# Mutating a helical minibinder against a STAS/SEC14 domain

The binder covers a largely hydrophobic groove on a STAS/SEC14 domain-containing protein from a Gemmatimonadota bacterium. Strands form the floor, and helices and loops form the sides, with charged and polar groups along the rim.

Target sequence: MPVFTRYRDGVLVLTVDGDFTANELHRVAHGAFQDDATPQVVPVLLDMSGAAGLSAKSSEELKAMGSTFGAHRERIAGLAVVASSAVHDLFAEEGHFGGEAGMDLMACTAHADAREWLSTQA

Starting binder sequence: MKEIVKEFLKNGEFDFGAAVFIFFLIQDFVEKAAEKSNGDPDDLSEEDREEARELIRFFRDAMKEARQ

In silico complex, binder last:
């Protein structure tokens, strides 16, 4: 299974390692939020640093991936996405979607940075 | 890329799920652009970088307008 989940130290971590499908991501995320151990509202770290095959996905698949997280909006205190420096730098230059934009969404390049930002969202 | 976003999103749909979709669309764009640059995402042309920045700015501004 290329998508993994672990709740620990107050953060729900979703990790993608290699090729994955939008359905695999959806099922793992849904299962994590259905787990009794997951608080009703929780900071989420999505680690996409090991993800592969996004270039082969249709725009419909990418939208479905976004909808997976949208369906759990009320349960997500903040979403930090660990991604490549190329992706992070694009968002950093234009401002992340948090703050005045109000989405509580941040691009990061490392788990430590993600956890630091998420600690401000709890 | 703005055309793709306009096709899949409508006024009033600039919400959290849409923001995550834009995040994935930017990552997809970076991967595709890197393939044209021999697979190195750090070798993105300034034209490609500016196209991605324009999308992020467009969506950010649309989110602020929709929340008013």
């Amino acid at each position: 299974m290329p998508v993994f989940t672990r709740y620990r130290d107050g953060v729900l971590v979703l990790t993608v390692d290699g090729d994955f499908t939008a359905n695999e991501l959806h099922r793992v995320a849904h299962g994590a939020f259905q787990d009794d151990a997951t608080p009703q509202v929780v900071p989420v770290l999505l680690d996409m640093s090991g993800a592969a095959g996004l270039s082969a996905k249709s725009s419909e698949e990418l939208k479905a991936m976004g909808s997976t997280f949208g369906a759990h909006r009320e349960r997500i205190a903040g979403l930090a996405v660990v991604a490549s420096s190329a992706v992070h730098d694009l968002f950093a230059e234009e401002g992340h979607f948090g703050g005045e934009a109000g989405m509580d969404l941040m691009a990061c390049t490392a788990h430590a940075d993600a956890r630091e930002w998420l600690s401000t969202q709890a | 890329m703005k055309e793709i976003v306009k096709e899949f999103l409508k006024n009033g749909e600039f919400d959290f799920g849409a923001a995550v979709f834009i995040f994935f669309l930017i990552q997809d764009f970076v991967e595709k652009a890197a393939e044209k640059s021999n697979g190195d995402p750090d070798d993105l042309s300034e034209e490609d970088r500016e196209e991605a920045r324009e999308l992020i700015r467009f969506f950010r501004d649309a989110m602020k307008e929709a929340r008013q």

The binder has 68 residues in three helices. Helix 2 lies in the groove, flanked by helices 1 and 3. All structures and binding effects here come from prediction rather than measurement.

Each trial mutates the reference, the best binder up to that point, and is compared with it. Mutations come in groups, so explanations are inferences.

## Trial 1: Phe23Ile+Asp28Asn+Lys32Ser+Pro41Glu

All told, this variant is predicted to bind more strongly, and it becomes the reference. In helix 2, Ile23 keeps the phenylalanine's contacts with target Val81 and Phe91, trading Val87 and Ala107 for Leu105. Asn28, whose amide can donate hydrogen bonds as aspartate cannot, engages the backbone of target Leu54 and Lys57. Loop residue Glu41 gains a hydrogen bond to target Ser84, while Ser32 only grazes target Ser55.

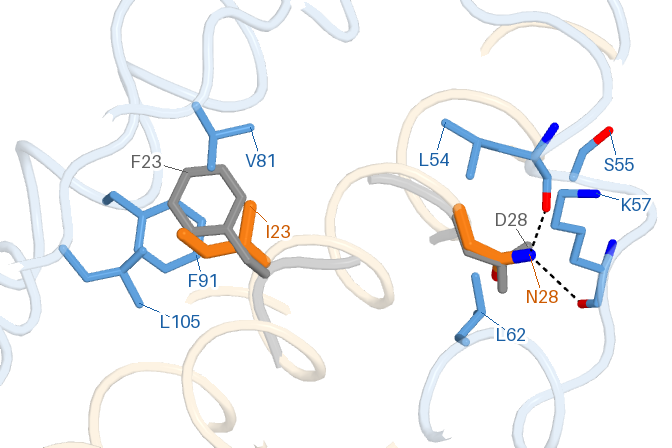
Phe23Ile and Asp28Asn near target Leu54, Lys57, Val81 and Phe91, with old side chains gray, new ones orange and target residues blue. Only one of the repeated predictions is pictured each time, with dashes for its possible hydrogen bonds; a bond that most other predictions lack is treated as absent in the text.

## Trial 2: Ala19Asn+Gln27Ile+Gly39Val+Ala52Gly

From what the model says, these mutations likely enhance binding, and they carry forward. Ile27 adds target Met48 to the glutamine's contacts with Leu54 and Val87, plausibly suiting that oily pocket better than an amide does. Asn19 keeps target Phe97 but loses Met103, Gly52 draws back from target Leu90, and Val39 lies outside the interface.

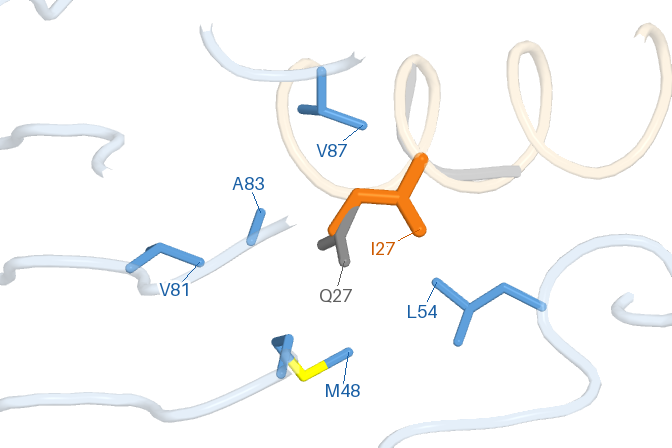
Gln27Ile among target Met48, Leu54 and Val87.

## Trial 3: Ile22Phe+Asn28Ala+Glu65Lys

This change seems to do nothing for predicted binding, so the reference stays. Phe22 shifts from target Phe97 to Phe91, and Lys65 makes no lasting contact. Ala28 gives up the hydrogen bond to target Leu54 and the contact with Leu62, so either these are dispensable or another mutation compensates.

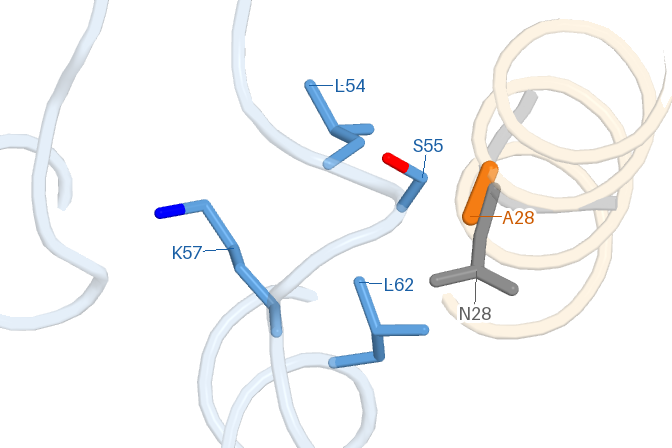
Asn28Ala beside target Leu54 and Leu62.

## Trial 4: Phe8Glu+Asn19Ile+Ile27Phe+Glu35Gln

Overall, this variant is expected to bind more weakly and is dropped. Glu8 gains a salt bridge to target Lys63, Ile19 reaches target Leu105, and Gln35 preserves the hydrogen bond to target Ser55. Phe27 adds target Val81 and Ala83, but the binder's Ile23, Ile26 and Asn28 each lose contact, suggesting that the ring crowds its neighbors.

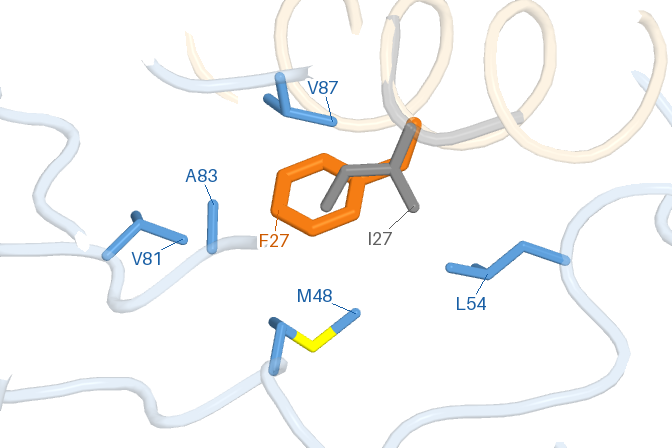
Ile27Phe among target Met48, Val81, Ala83 and Val87.

## Trial 5: Phe21Ile+Glu31Lys+Ile56Arg+Arg57Asn

According to the model, these mutations likely diminish binding greatly, and none is kept. Lys31 abandons the glutamate's hydrogen bonds to the backbone of target Leu54 and Ser55, bonding to that of Ser49 instead. In helix 3, Arg56 exchanges hydrophobic packing against target Leu90 and Phe91 for polar contacts, and Asn57 loses the salt bridge to target Glu94. Any of these could be costly. Ile21 retains its predecessor's contacts.

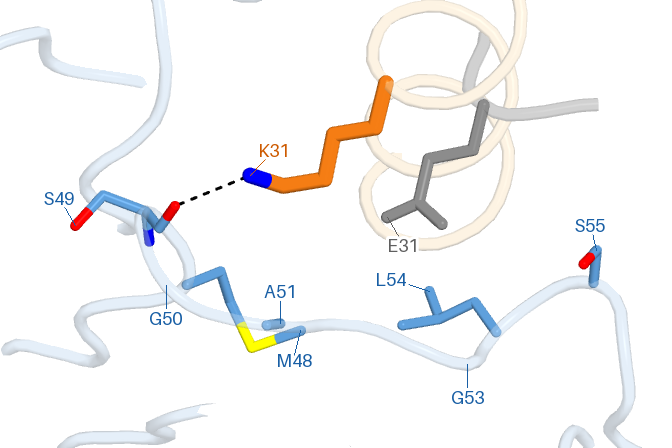
Glu31Lys near target Ser49, Leu54 and Ser55.

## Trial 6: Ile23Met+Glu31Leu+Arg57Asn

This change seems to hurt predicted binding badly and is discarded. Leu31 has no polar group to offer the target backbone, and Asn57 again forfeits the bridge to target Glu94. Met23 stretches to target Met106 and Ala107 but leaves Phe97. The losses shared with trial 5 cast suspicion on binder positions 31 and 57 without separating them.

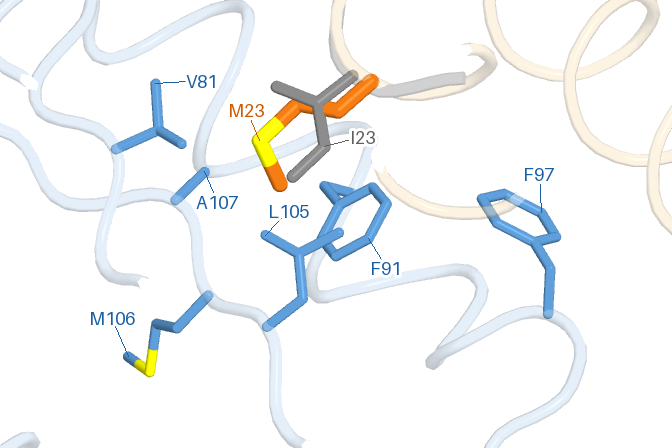
Ile23Met near target Phe91, Phe97, Met106 and Ala107.

## Trial 7: Val20Ile+Glu31Ser+Glu41Asp

On balance, this variant is predicted to bind more weakly, so the reference holds. Ile20 meets the same target residues as valine. Ser31 touches target Ser55 without the backbone hydrogen bonds, and Asp41 loses the bond to target Ser84. Both side chains may be too short to replace glutamate.

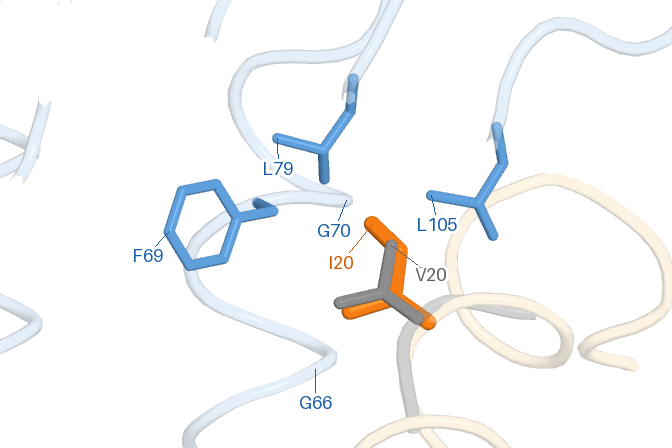
Val20Ile against target Gly66, Phe69, Leu79 and Leu105.

## Trial 8: Ile4Leu+Asn11Leu+Glu65Lys

By the model's account, these mutations likely enhance binding, giving a new reference. In helix 1, Leu4 rests on target Ser59 as isoleucine does, and Leu11 brushes target Lys63. Lys65 stays clear of the target. The contacts do little to explain the gain, though leucine's preference for helices could contribute.

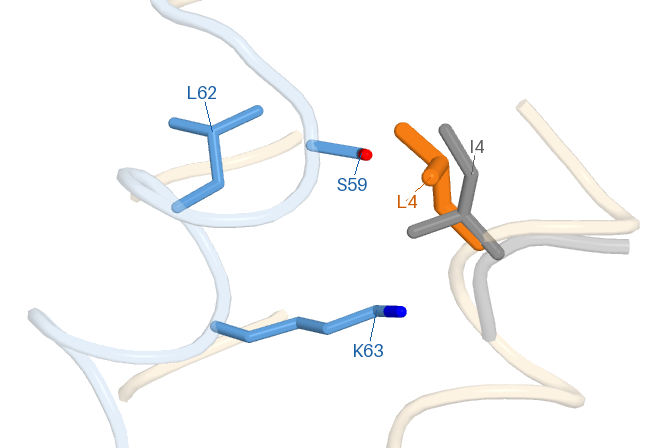
Ile4Leu near target Ser59, Leu62 and Lys63.

## Trial 9: Leu4Glu+Glu7Gly+Leu11His+Glu13Arg

This change seems to hurt severely in the prediction and is not adopted. All four positions lose touch with the target: its Ser59 no longer meets binder residue 4, its Lys63 loses the salt bridge from Glu7, and its Ser67 loses the hydrogen bond from Glu13. Helix 1 and the following loop appear to lose their hold on the rim.

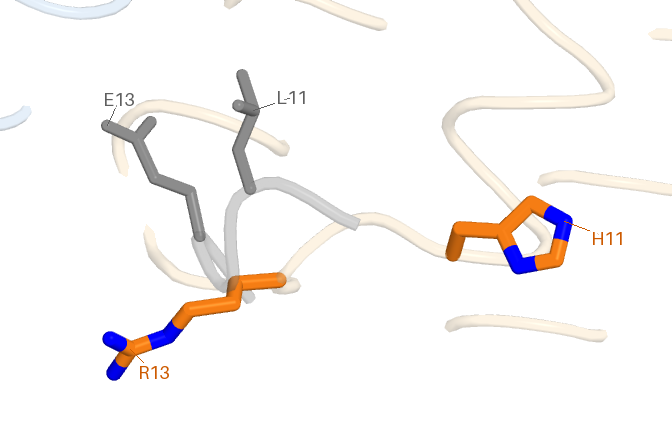
Glu13Arg and Leu11His, with the old binder laid onto the new pose and no target residue near enough to draw.

## Trial 10: Glu7Tyr+Asn28Gln+Glu41Ala

All told, this variant is modelled as binding more weakly and is set aside. Gln28 reproduces the asparagine's bond to the backbone of target Leu54 and adds one to Lys57. However, uncharged Tyr7 loses the bridge to target Lys63, and Ala41 cannot bond to target Ser84. These losses seem the likelier causes.

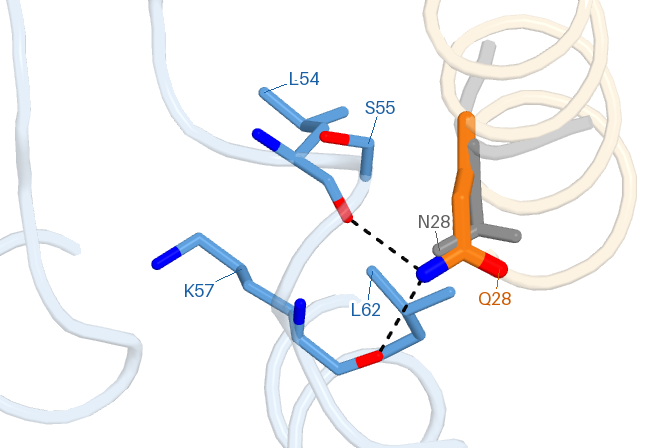
Asn28Gln beside target Leu54, Lys57 and Leu62.

## Trial 11: Glu7Ala+Glu13Leu+Val20Ile

The model indicates that these mutations likely diminish binding, so they are dropped. Ala7 and Leu13 only skim target Lys63 and Ser67, lacking the carboxylates that bond to them. Ile20 again keeps the valine's partners, which points toward the lost polar contacts, although a cost from its extra bulk cannot be excluded.

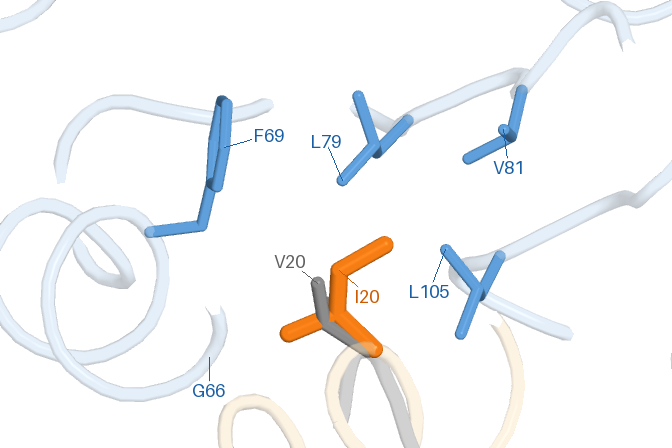
Val20Ile near target Gly66, Phe69, Leu79 and Val81.

## Trial 12: Gly17Ala+Ile22Leu+Ala62Glu+Arg67Asn

This change seems to help predicted binding and becomes the reference. Leu22 keeps target Phe91 and swaps Phe97 for His96, while the binder's Asn19 gains a hydrogen bond to that histidine and contact with target Met103. Ala17, like the glycine, lightly touches target Gly66 and Gly70 and may stiffen helix 2. Binder Glu62 and Asn67 lie off the interface.

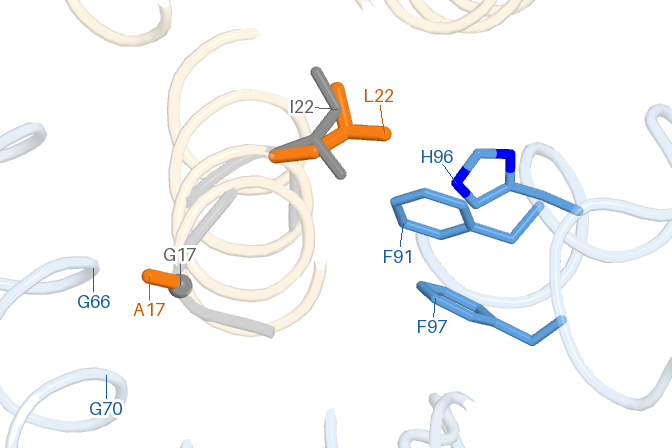
Ile22Leu and Gly17Ala with target Gly66, Gly70, Phe91 and His96.

## Trial 13: Glu7Gln+Phe16Trp+Ser32Leu+Ile56Asn

Taken together, these mutations are predicted to weaken binding greatly and are discarded. Trp16 adds target Gly70 and Met103 to the phenylalanine's contacts, and Leu32 leans on target Ser55. But Gln7 loses the bridge to target Lys63, and Asn56 replaces packing against target Leu90, Phe91, Glu94 and His96 with hydrogen bonds. As in trial 5, a polar residue 56 seems ill suited to this patch.

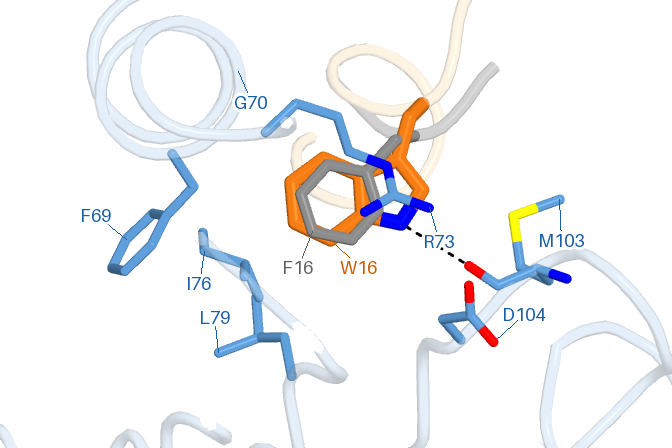
Phe16Trp among target Phe69, Gly70, Arg73 and Met103.

## Trial 14: Glu7Leu+Asn19Leu+Phe24Glu+Gly52Asn

From what the model says, this combination likely diminishes binding drastically, and it is rejected. The variant cannot be placed reliably, so its contacts are unknown. In the reference, Phe24 sits among target Leu46, Met48, Met65 and Phe69, where burying a charge should be costly. Leu7 and Leu19 also remove the groups that bond to target Lys63 and His96, and Asn52 adds bulk near target Leu90.

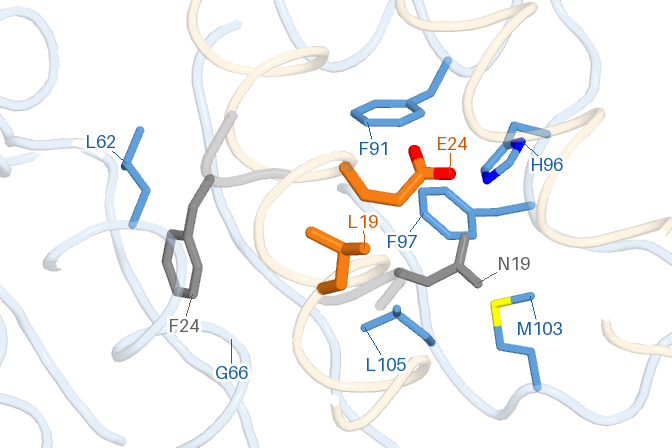
Phe24Glu and Asn19Leu laid onto the earlier design's pose, near target Leu62, Gly66, His96 and Phe97.

## Trial 15: Phe24Leu+Val30Asp+Glu35Phe+Arg60Leu

This change seems to hurt predicted binding badly, so the reference stands. Of the ring's partners, Leu24 retains only target Met65, suggesting that the pocket needs size as well as hydrophobicity. Asp30 bonds to target Ser84 but puts a charge against Val87. Phe35 loses target Ser55, and Leu60 gives up the arginine's polar links to target Glu94 and His96.

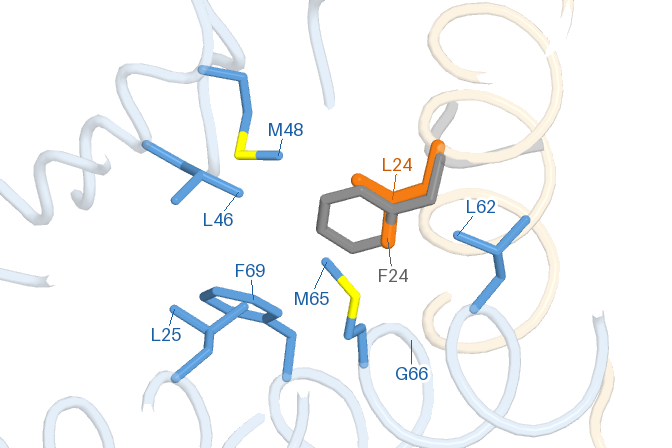
Phe24Leu among target Leu46, Met48, Met65 and Phe69.

## Trial 16: Val5Ile+Phe14Ser+Asp40Ser

Overall, this variant is expected to bind more strongly and becomes the reference. None of these positions, one in helix 1 and two in loops, holds a contact with the target before or after. The binder's Leu4 newly reaches target Lys63, but the contacts otherwise leave the gain unexplained.

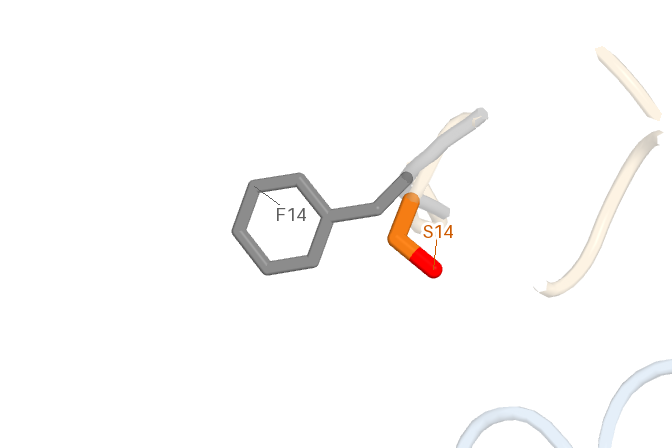
Phe14Ser, with no target residue close enough to draw.

## Trial 17: Leu11Arg+Phe16Glu+Glu41Ile+Arg53Met

According to the model, these mutations likely diminish binding, and they are dropped. Glu16 keeps target Arg73 but vacates the hydrophobic patch of Phe69, Ile76 and Leu79, a plausible cause. Met53 loses the salt bridge to target Glu93, and Ile41 the hydrogen bond to target Ser84. Arg11 gains a bond to target Ser67.

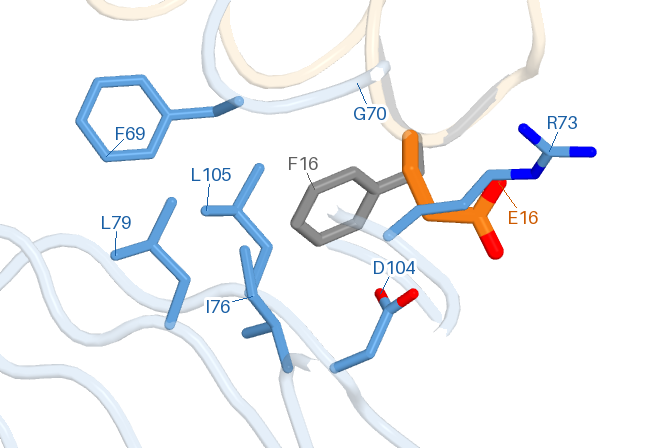
Phe16Glu near target Phe69, Arg73, Ile76 and Leu79.

## Trial 18: Ile27Leu+Glu41Val+Arg49Leu

This change seems to make no difference to predicted binding, so the reference stays. Leu27 keeps target Met48 and Leu54 but loses Ala83 and Val87, while Leu49 settles against target Leu90, perhaps compensating. Val41 gives up the bond to target Ser84, which cautions against blaming that loss for earlier declines.

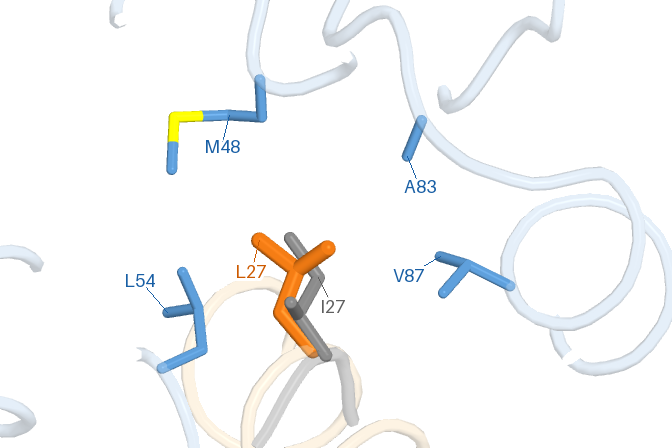
Ile27Leu among target Met48, Leu54, Ala83 and Val87.

## Trial 19: Glu13Gln+Ile23Ala+Glu31Gly+Glu35Tyr

On balance, this variant is predicted to bind more weakly and is not kept. Gln13 preserves the hydrogen bond to target Ser67. Ala23 no longer reaches target Val81 and Leu105, probably leaving a cavity. Gly31 and Tyr35 lose the glutamates' hydrogen bonds around target Leu54 and Ser55.

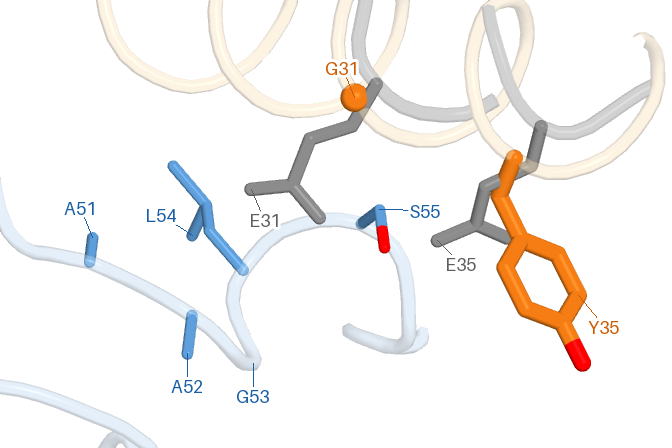
Glu31Gly and Glu35Tyr near target Gly53, Leu54 and Ser55.

## The final design

The best design comes from trial 16 and also carries the mutations of trials 1, 2, 8 and 12. It is predicted to bind far more strongly than the starting binder, with a confidently modelled interface.

Final binder sequence: MKELIKEFLKLGESDFAANVFLIFLIINFVESAAEKSNVSEDDLSEEDREEGRELIRFFRDEMKKANQ

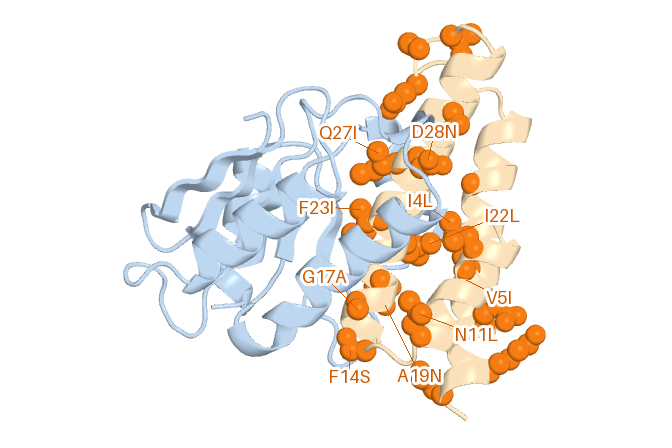
The final complex, with the target pale blue, the binder pale orange and side chains that differ from the start as orange spheres.

## What the target wants from a binder

The predictions favor a hydrophobic face on helix 2, with each side chain sized to its pocket. Binder Phe24 fills the site around target Leu46, Met48, Met65 and Phe69, and Phe16 covers target Phe69, Ile76 and Leu79. Medium aliphatic residues suit binder positions 23, over target Val81 and Phe91, and 27, beside target Met48 and Leu54. On helix 3, Ile56 covers target Leu90 and Phe91.

At the rim, the predictions favor binder Glu31 against the backbone of target Leu54 and Ser55, Glu7 opposite target Lys63, and Arg57 and Arg60 opposite target Glu94. Every variant replacing one of these fares worse, though always alongside other mutations. Hydrogen-bonding side chains at binder positions 13, 19 and 35 complement target Ser67, His96 and Ser55, while the bonds from binder Asn28 and Glu41 look more negotiable.

The predictions argue against charge at binder positions 16 and 24, polar residues at 56, smaller side chains at 23 and 24, and possibly an aromatic ring at 27. Extra contacts from a bulkier residue do not by themselves signal better predicted binding.